Student: The target is a MazG-like nucleotide pyrophosphohydrolase from an unclassified Caudoviricetes virus, and the binder is a 68-residue minibinder.

Target sequence: MSAYDRLRERLESTRGGFLTDLEVSVSDLEELLDEVGSGYEYAVQMADKWSGKAQDLSVVDWMSEEEARKELAYCLKNNKLRMEMGRKLFNTFALVRRRKAGEIEVVDTARQLP

Starting binder: SVEEAAERLKEDLREALKKMTMRERILFQVGFNEPASELFKIYGGDPAFEKLADAADEVFSEFGLLNN

The two are predicted to dock like this:
């Protein structure tokens, strides 16, 4: 049972009373905040500096924040190297994120009898 | 000749890049530009070297890495 489920149950159990306040576990709040924060995956997106045309997000590689930030730093090194060579900068790089797809849960099972 | 070397460089780069994913190509370009930057410190402004640099830029642009 997740912290979300425990908090939802506590809210539902107090609904309909006269209380205006709800006491909640600090550890449940911390767990929920961590769960929300860990719900992201990250990528580095390349875009053309002048046209603004960006790499399609359907083809980027999604990874952890730590991995994406290392890759971003490496890609930005390319811009530094181009400047040192006196060559044009063609690309910008952005750190992007999305919510991870949730795990599939079986909510109900229909049994098919012979 | 420089022209022949430029064409060979382009063909070798095309052969390598076509076997890569886009992420691999982006990372490859950084790795290519590290030694290229050192060579520019020595040969920057040399017309023959600049032709080779332009040839490499041409191929990277073909693969969507240097959009203009």
């Amino acid at each position: 049972m997740s912290a979300y489920d425990r908090l939802r149950e506590r809210l539902e159990s107090t609904r309909g009373g006269f209380l205006t306040d709800l006491e909640v576990s600090v550890s449940d709040l911390e767990e929920l905040l961590d769960e929300v924060g860990s719900g992201y995956e990250y990528a580095v997106q390349m875009a053309d500096k002048w046209s603004g045309k960006a790499q399609d997000l359907s083809v980027v590689d999604w990874m952890s924040e730590e991995e994406a930030r290392k890759e971003l730093a490496y890609c930005l090194k390319n811009n530094k190297l181009r400047m040192e060579m006196g060559r044009k900068l063609f690309n910008t790089f952005a750190l992007v994120r999305r919510r991870k797809a949730g795990e599939i849960e079986v909510v109900d099972t229909a049994r098919q009898l012979p | 000749s420089v022209e022949e070397a430029a064409e060979r460089l382009k063909e070798d780069l095309r052969e390598a890049l076509k076997k890569m994913t886009m992420r691999e190509r982006i990372l490859f370009q950084v790795g290519f530009n590290e030694p290229a930057s050192e060579l520019f410190k020595i040969y920057g402004g040399d017309p023959a070297f600049e032709k080779l640099a332009d040839a490499a830029d041409e191929v990277f642009s073909e693969f969507g890495l240097l959009n203009n």

Where does the binder sit?

Tutor: Its second helix lies along the target helix running through E71, Y74, N78 and M85. Its third helix faces target R82 and R87, and its tail reaches target F90 and N91. All structures and outcomes here are computed predictions, with no experiment behind them. Each design is made from, and compared with, the best so far, called the working design.

Student: Would the binder edit I26->T strengthen the predicted grip?

Tutor: No, predicted binding stays roughly where it was. In the second helix, I26 rests against target M46 and F93. The smaller threonine keeps only F93, suggesting that the M46 contact is dispensable. The start remains the working design.

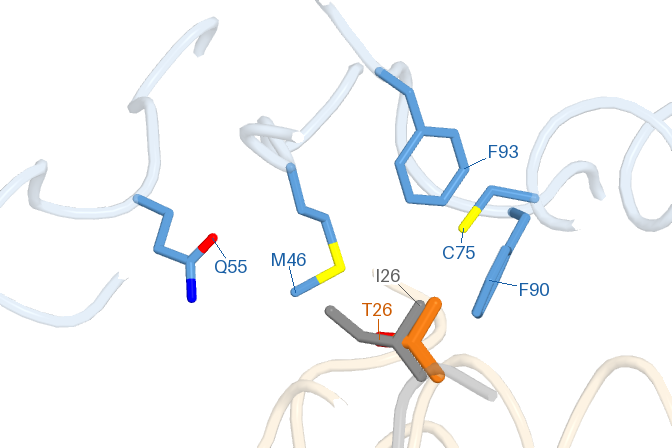
I26->T with target M46, C75 and F93, showing the old side chain in gray, the new one in orange and target residues in blue. Throughout, dashed lines are the polar contacts of just the one model drawn; the description keeps to bonds found in a majority of the models.

Student: Do E34->F and F40->V sacrifice modelled binding strength?

Tutor: No, modelled strength is preserved. On the second helix, F34 trades a salt bridge to target K77 for packing against Y74, K77 and L81. V40 keeps target M85 but loses R87. Gains and losses may cancel, and neither edit is kept.

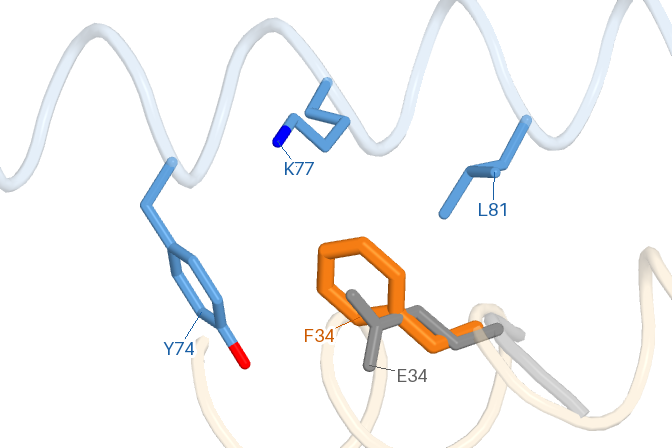
E34->F beside target Y74, K77 and L81.

Student: Up, down, or flat: predicted binding after Q29->D and L66->M?

Tutor: Down. Binder Q29 originally grazes target N78, and L66 in the tail leans on target F90. The edited binder cannot be placed reliably, so no new contacts show which edit is responsible. Both are dropped.

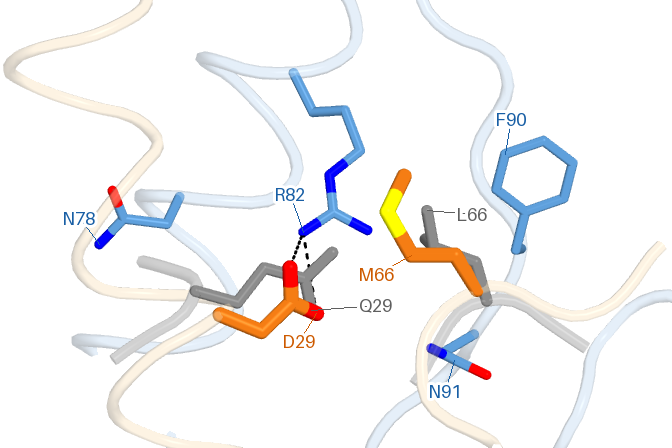
L66->M and Q29->D with target N78, R82, F90 and N91.

Student: Would S37->A with L66->G tighten the modelled hold?

Tutor: No, it is predicted to stay much the same. Alanine meets target M85 as serine does. Glycine gives up leucine's packing and only skims target D48, F90 and N91. Perhaps in compensation, binder D57 now touches F90 and binder Q29 hydrogen-bonds to target N78. The working design is unchanged.

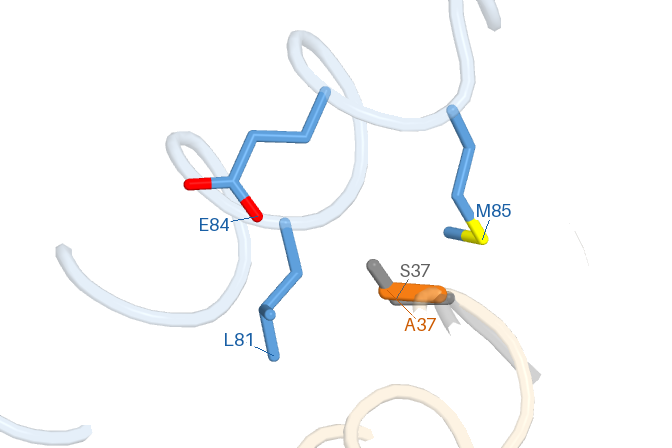
S37->A near target L81, E84 and M85.

Student: Do D57->E and G64->W cost any predicted strength?

Tutor: No, predicted strength holds. In the third helix, D57 forms salt bridges with target R82 and R87, while the longer E57 bridges only R82 and rests against R87. In the tail, W64 turns a glancing contact with target M46 into packing against M46, F90 and N91. Among other shifts, binder E50 loses its R87 bridge. Added packing may offset lost charge pairing, and neither edit stays.

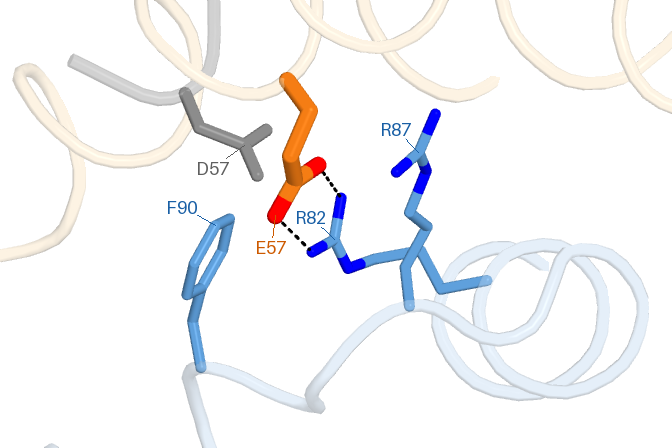
D57->E with target R82, R87 and F90.

Student: Does computed binding go up, down, or stay flat after I26->D and E50->D?

Tutor: It goes down in the prediction, and no dependable placement emerges. Aspartate at 26 puts a charge where isoleucine meets the hydrophobic target M46 and F93. At 50, it shortens the side chain that reaches target R87. Either could hurt, and both are discarded.

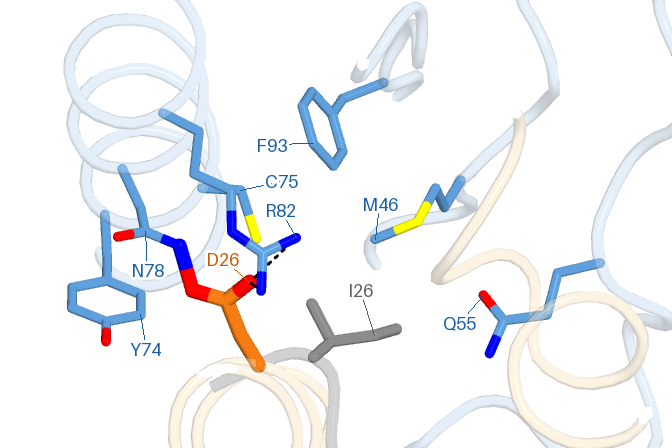
I26->D among target M46, Y74, C75 and F93.

Student: Would E15->K and I26->Q improve the expected grip?

Tutor: No, expected binding is about level. Position 15, in the binder's first helix, has no lasting target contact either way. Q26 only brushes target M46, E71, C75 and F93, again suggesting that isoleucine's packing is not essential. Neither edit is carried forward.

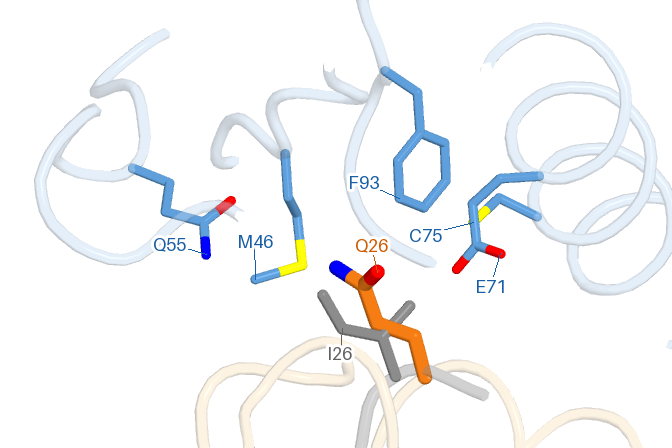
I26->Q with target M46, E71, C75 and F93.

Student: Do E34->V and L66->E sacrifice predicted strength?

Tutor: Yes, predicted strength falls, and the binder's position becomes uncertain. Valine cannot keep the salt bridge to target K77 and is less suited to a helix, while glutamate brings a charge to leucine's spot on target F90. Their effects cannot be separated, and the pair is dropped.

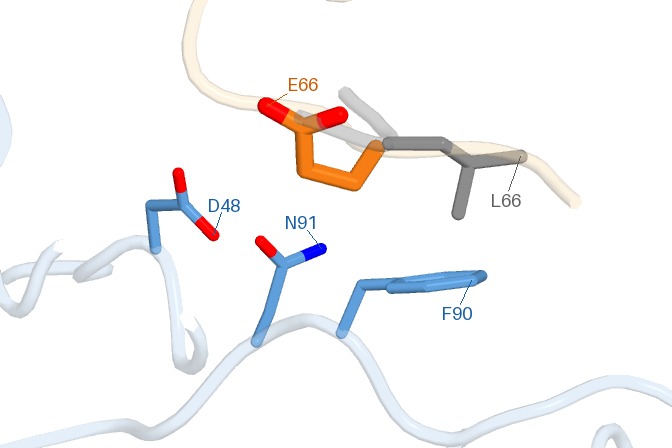
L66->E near target D48, F90 and N91.

Student: Up, down, or flat: modelled binding after A53->V and D57->G?

Tutor: Down, with no trustworthy model of the complex. Glycine removes the carboxylate that pairs with target R82 and R87, and may loosen the third helix. Valine adds bulk where alanine just reaches R87. Either may contribute, and neither is kept.

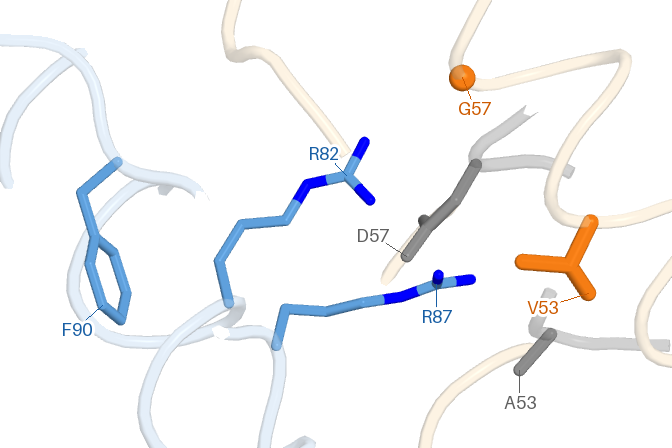
D57->G and A53->V with target R82, R87 and F90.

Student: Would D54->P give a firmer predicted grip?

Tutor: No, it weakens the predicted grip and leaves the docking unresolved. Binder D54 forms a salt bridge with target R87. Proline has neither that charge nor the backbone NH that a helix uses for hydrogen bonding, so it may also distort the third helix. D54 stays.

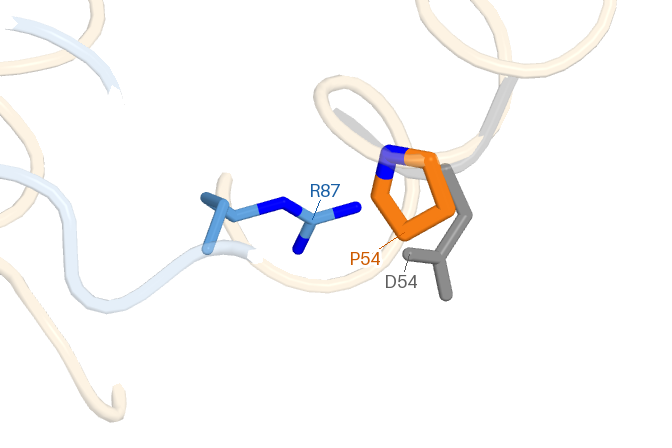
D54->P beside target R87, with the variant laid onto the earlier design's pose.

Student: Do D57->N and N68->S give up computed binding strength?

Tutor: Yes, computed strength drops, and no clear binding position remains. Asparagine resembles D57 in shape but lacks its charge for target R82 and R87. That seems the likelier cause, since the binder's terminal N68 only grazes target W50, but the pair cannot prove it. Both are set aside.

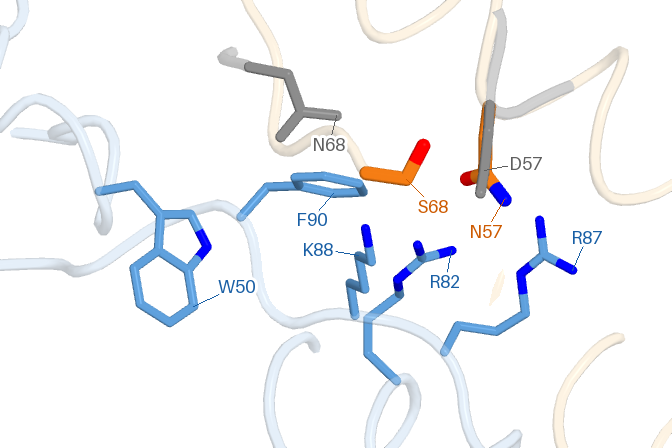
N68->S and D57->N with target W50, R82 and R87, the variant overlaid on the earlier design's pose.

Student: Is predicted binding up, down, or flat with M22->S?

Tutor: Flat. On the second helix, serine replaces methionine's faint contact with target Q55 by a hydrogen bond, and binder G64 gains a backbone hydrogen bond to target N91. Such bonds may do little more than replace bonds to water. The start is still the working design.

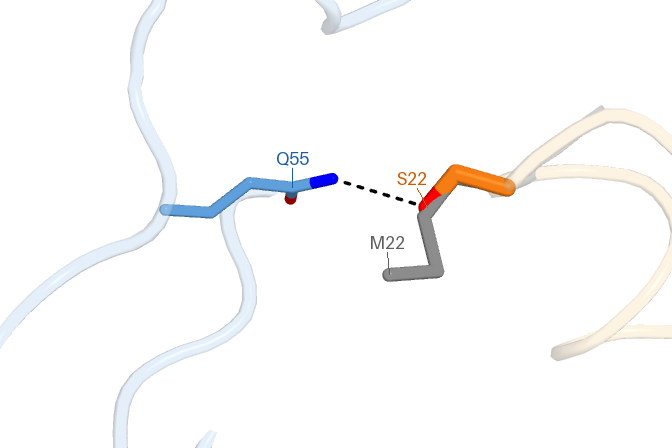
M22->S beside target Q55.

Student: Would I26->T with L27->Q strengthen the modelled grip?

Tutor: Yes, it greatly strengthens modelled binding, and this becomes the working design. Where I26 meets target M46 and F93, T26 nestles against E71, Y74 and C75, with a hydrogen bond to E71 and a backbone one to N78. Q27 keeps leucine's contact with Y74 but releases E71. Binder R23 moves its salt bridge from target E71 to E67, and binder Q29 and V30 gain hydrogen bonds to target N78.

Since I26->T alone leaves predicted binding level, L27->Q makes the difference here, perhaps by letting the helix settle with threonine against E71. Whether it would help without T26 is unknown.

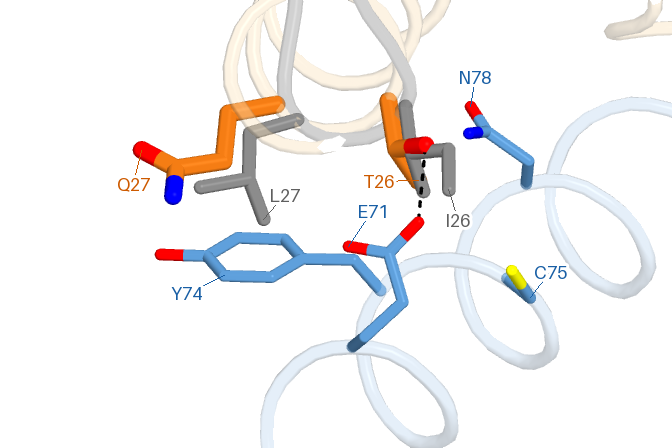
I26->T and L27->Q with target E71, Y74, C75 and N78, the old binder laid onto the new pose.

Student: Do E34->D and L66->E sacrifice expected strength?

Tutor: Yes, expected strength falls sharply, and the binder has no reliable placement. In the working design, E34 lies against target L81, and L66 against target R82 and F90. Aspartate shortens the first side chain, and glutamate makes the second charged. Both designs containing L66->E fare badly, but both also alter position 34, so the cause stays open. Neither edit is kept.

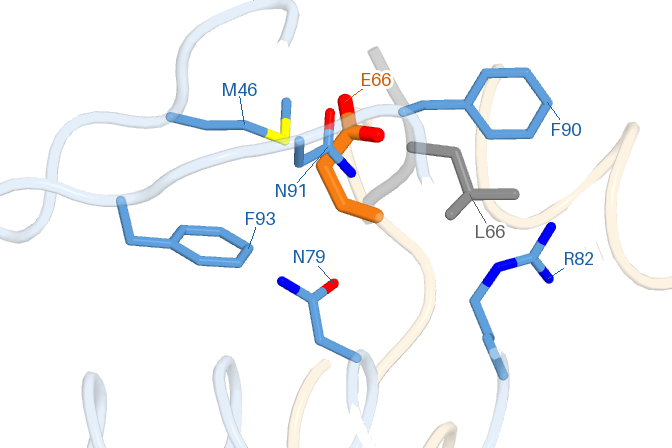
L66->E near target R82, F90 and N91, with the variant placed on the earlier design's pose.

Student: Up, down, or flat: predicted binding after S37->A alone?

Tutor: Up, and A37 joins the working design. Both residues sit against target M85, so the contacts do not explain the gain. Alanine favors helices and may suit that nonpolar neighbor better. Its earlier flat result comes alongside L66->G and without T26 and Q27, either of which could mask a benefit.

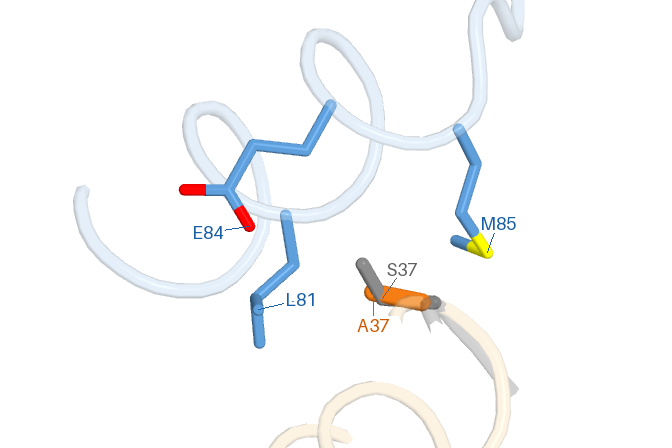
S37->A with target L81, E84 and M85.

Student: Would A16->P and N33->Y strengthen the computed hold?

Tutor: Yes, computed binding strengthens, and both enter the working design. Binder N33 hydrogen-bonds to target N78 and touches L81 and M85. Tyrosine spreads across N78, L81, R82 and M85, and hydrogen-bonds to R82 instead. A broad ring with a polar tip plausibly suits this mixed surface. Binder R23 and F40 also gain packing against target E71 and E84, respectively. Position 16, in the first helix, makes no stable target contact before or after, so Y33 is the likelier contributor, though it is not tested alone.

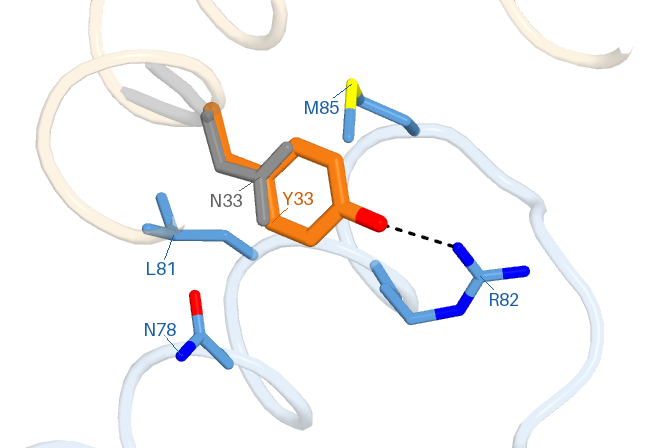
N33->Y among target N78, L81, R82 and M85.

Student: Does Q27->F cost predicted binding strength?

Tutor: Yes, the predicted loss is large. Phenylalanine keeps target Y74 and adds E71, while binder A36 and F49 pick up target M85, so lost contacts are not the explanation. Like the original leucine, it puts a hydrophobic group against E71, which may disfavor that charged residue. Q27 stays.

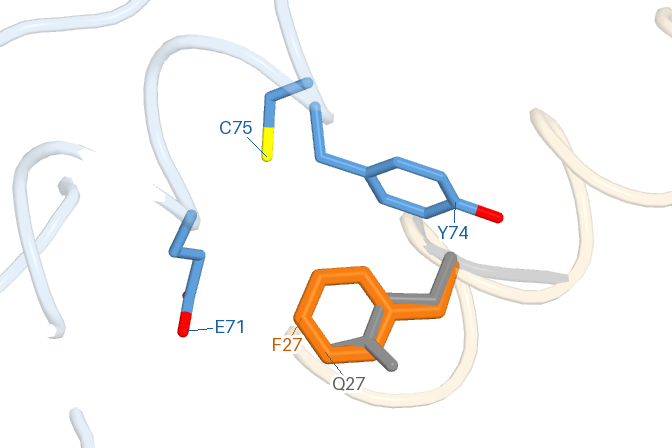
Q27->F with target E71, Y74 and C75, the old binder overlaid on the new pose.

Student: Up, down, or flat: modelled binding after E34->Q and E50->L?

Tutor: Far down. Q34 only skims target K77 and L81, loosening the L81 packing, and L50 cannot keep the salt bridge to target R87. Despite some new contacts elsewhere, binder R23 also loses its bridge to target D61, and binder A37 loses target M85. Removing two negative charges near positive target residues may be the problem, though each edit's share is unknown. Both are dropped.

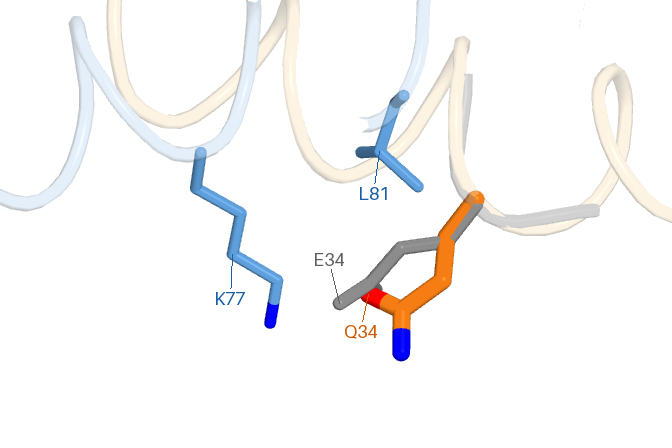
E34->Q beside target K77 and L81.

Student: Would E34->R strengthen the predicted grip?

Tutor: No, the predicted grip weakens. Arginine loses glutamate's packing against target L81 and brings a positive charge close to target K77, probably causing repulsion. Target M85 also loses binder A37 while gaining A36 and F49. E34 stays.

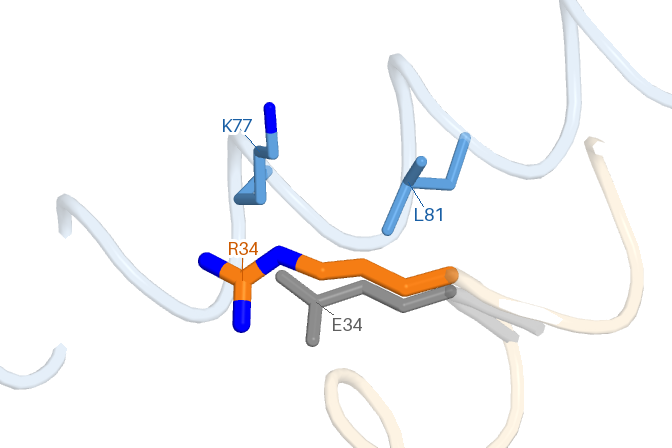
E34->R beside target K77 and L81.

Student: Which design is best overall?

Tutor: The one carrying A16->P, I26->T, L27->Q, N33->Y and S37->A. It is predicted to bind far better than the start, and its interface is modelled with confidence.

Final binder: SVEEAAERLKEDLREPLKKMTMRERTQFQVGFYEPAAELFKIYGGDPAFEKLADAADEVFSEFGLLNN

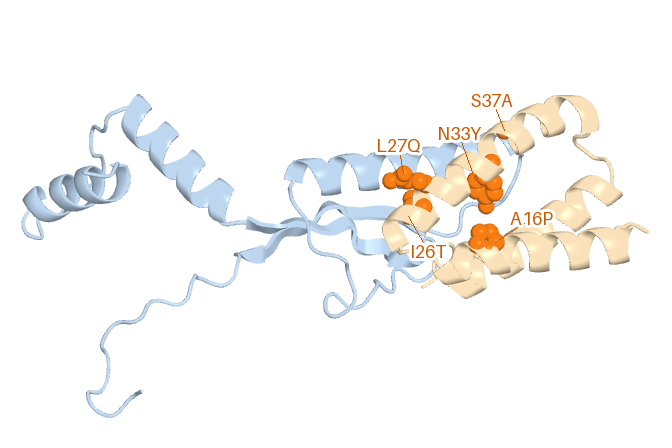
The whole final complex, with the target in pale blue, the binder in pale orange and side chains that differ from the start as orange spheres.

Student: What does this target want from a binder?

Tutor: Along the binder's second helix, the predictions favor a polar stretch followed by closer nonpolar packing. R23 pairs with target D61 and E67. The neutral, polar T26 and Q27 together cover target E71, Y74 and C75, while T26, Q29 and V30 hydrogen-bond to target N78. Farther along, the favored design sets an aromatic Y33, a small A37 and a hydrophobic F40 around target M85, although Y33 is only seen together with P16.

On the third helix, the predictions favor acidic side chains at 50, 54 and 57 facing target R87, with D57 also reaching R82. In the tail, L66 covers target F90, though one design tolerates glycine there.

They argue against phenylalanine at binder position 27, arginine at 34 beside target K77, and proline at 54. Less certainly, because the evidence comes from paired edits, they discourage adding a negative charge at 26 or 66 and removing one at 50 or 57. Extra contacts alone do not ensure better predicted binding, which seems to depend more on how well each side chain matches the chemistry it faces.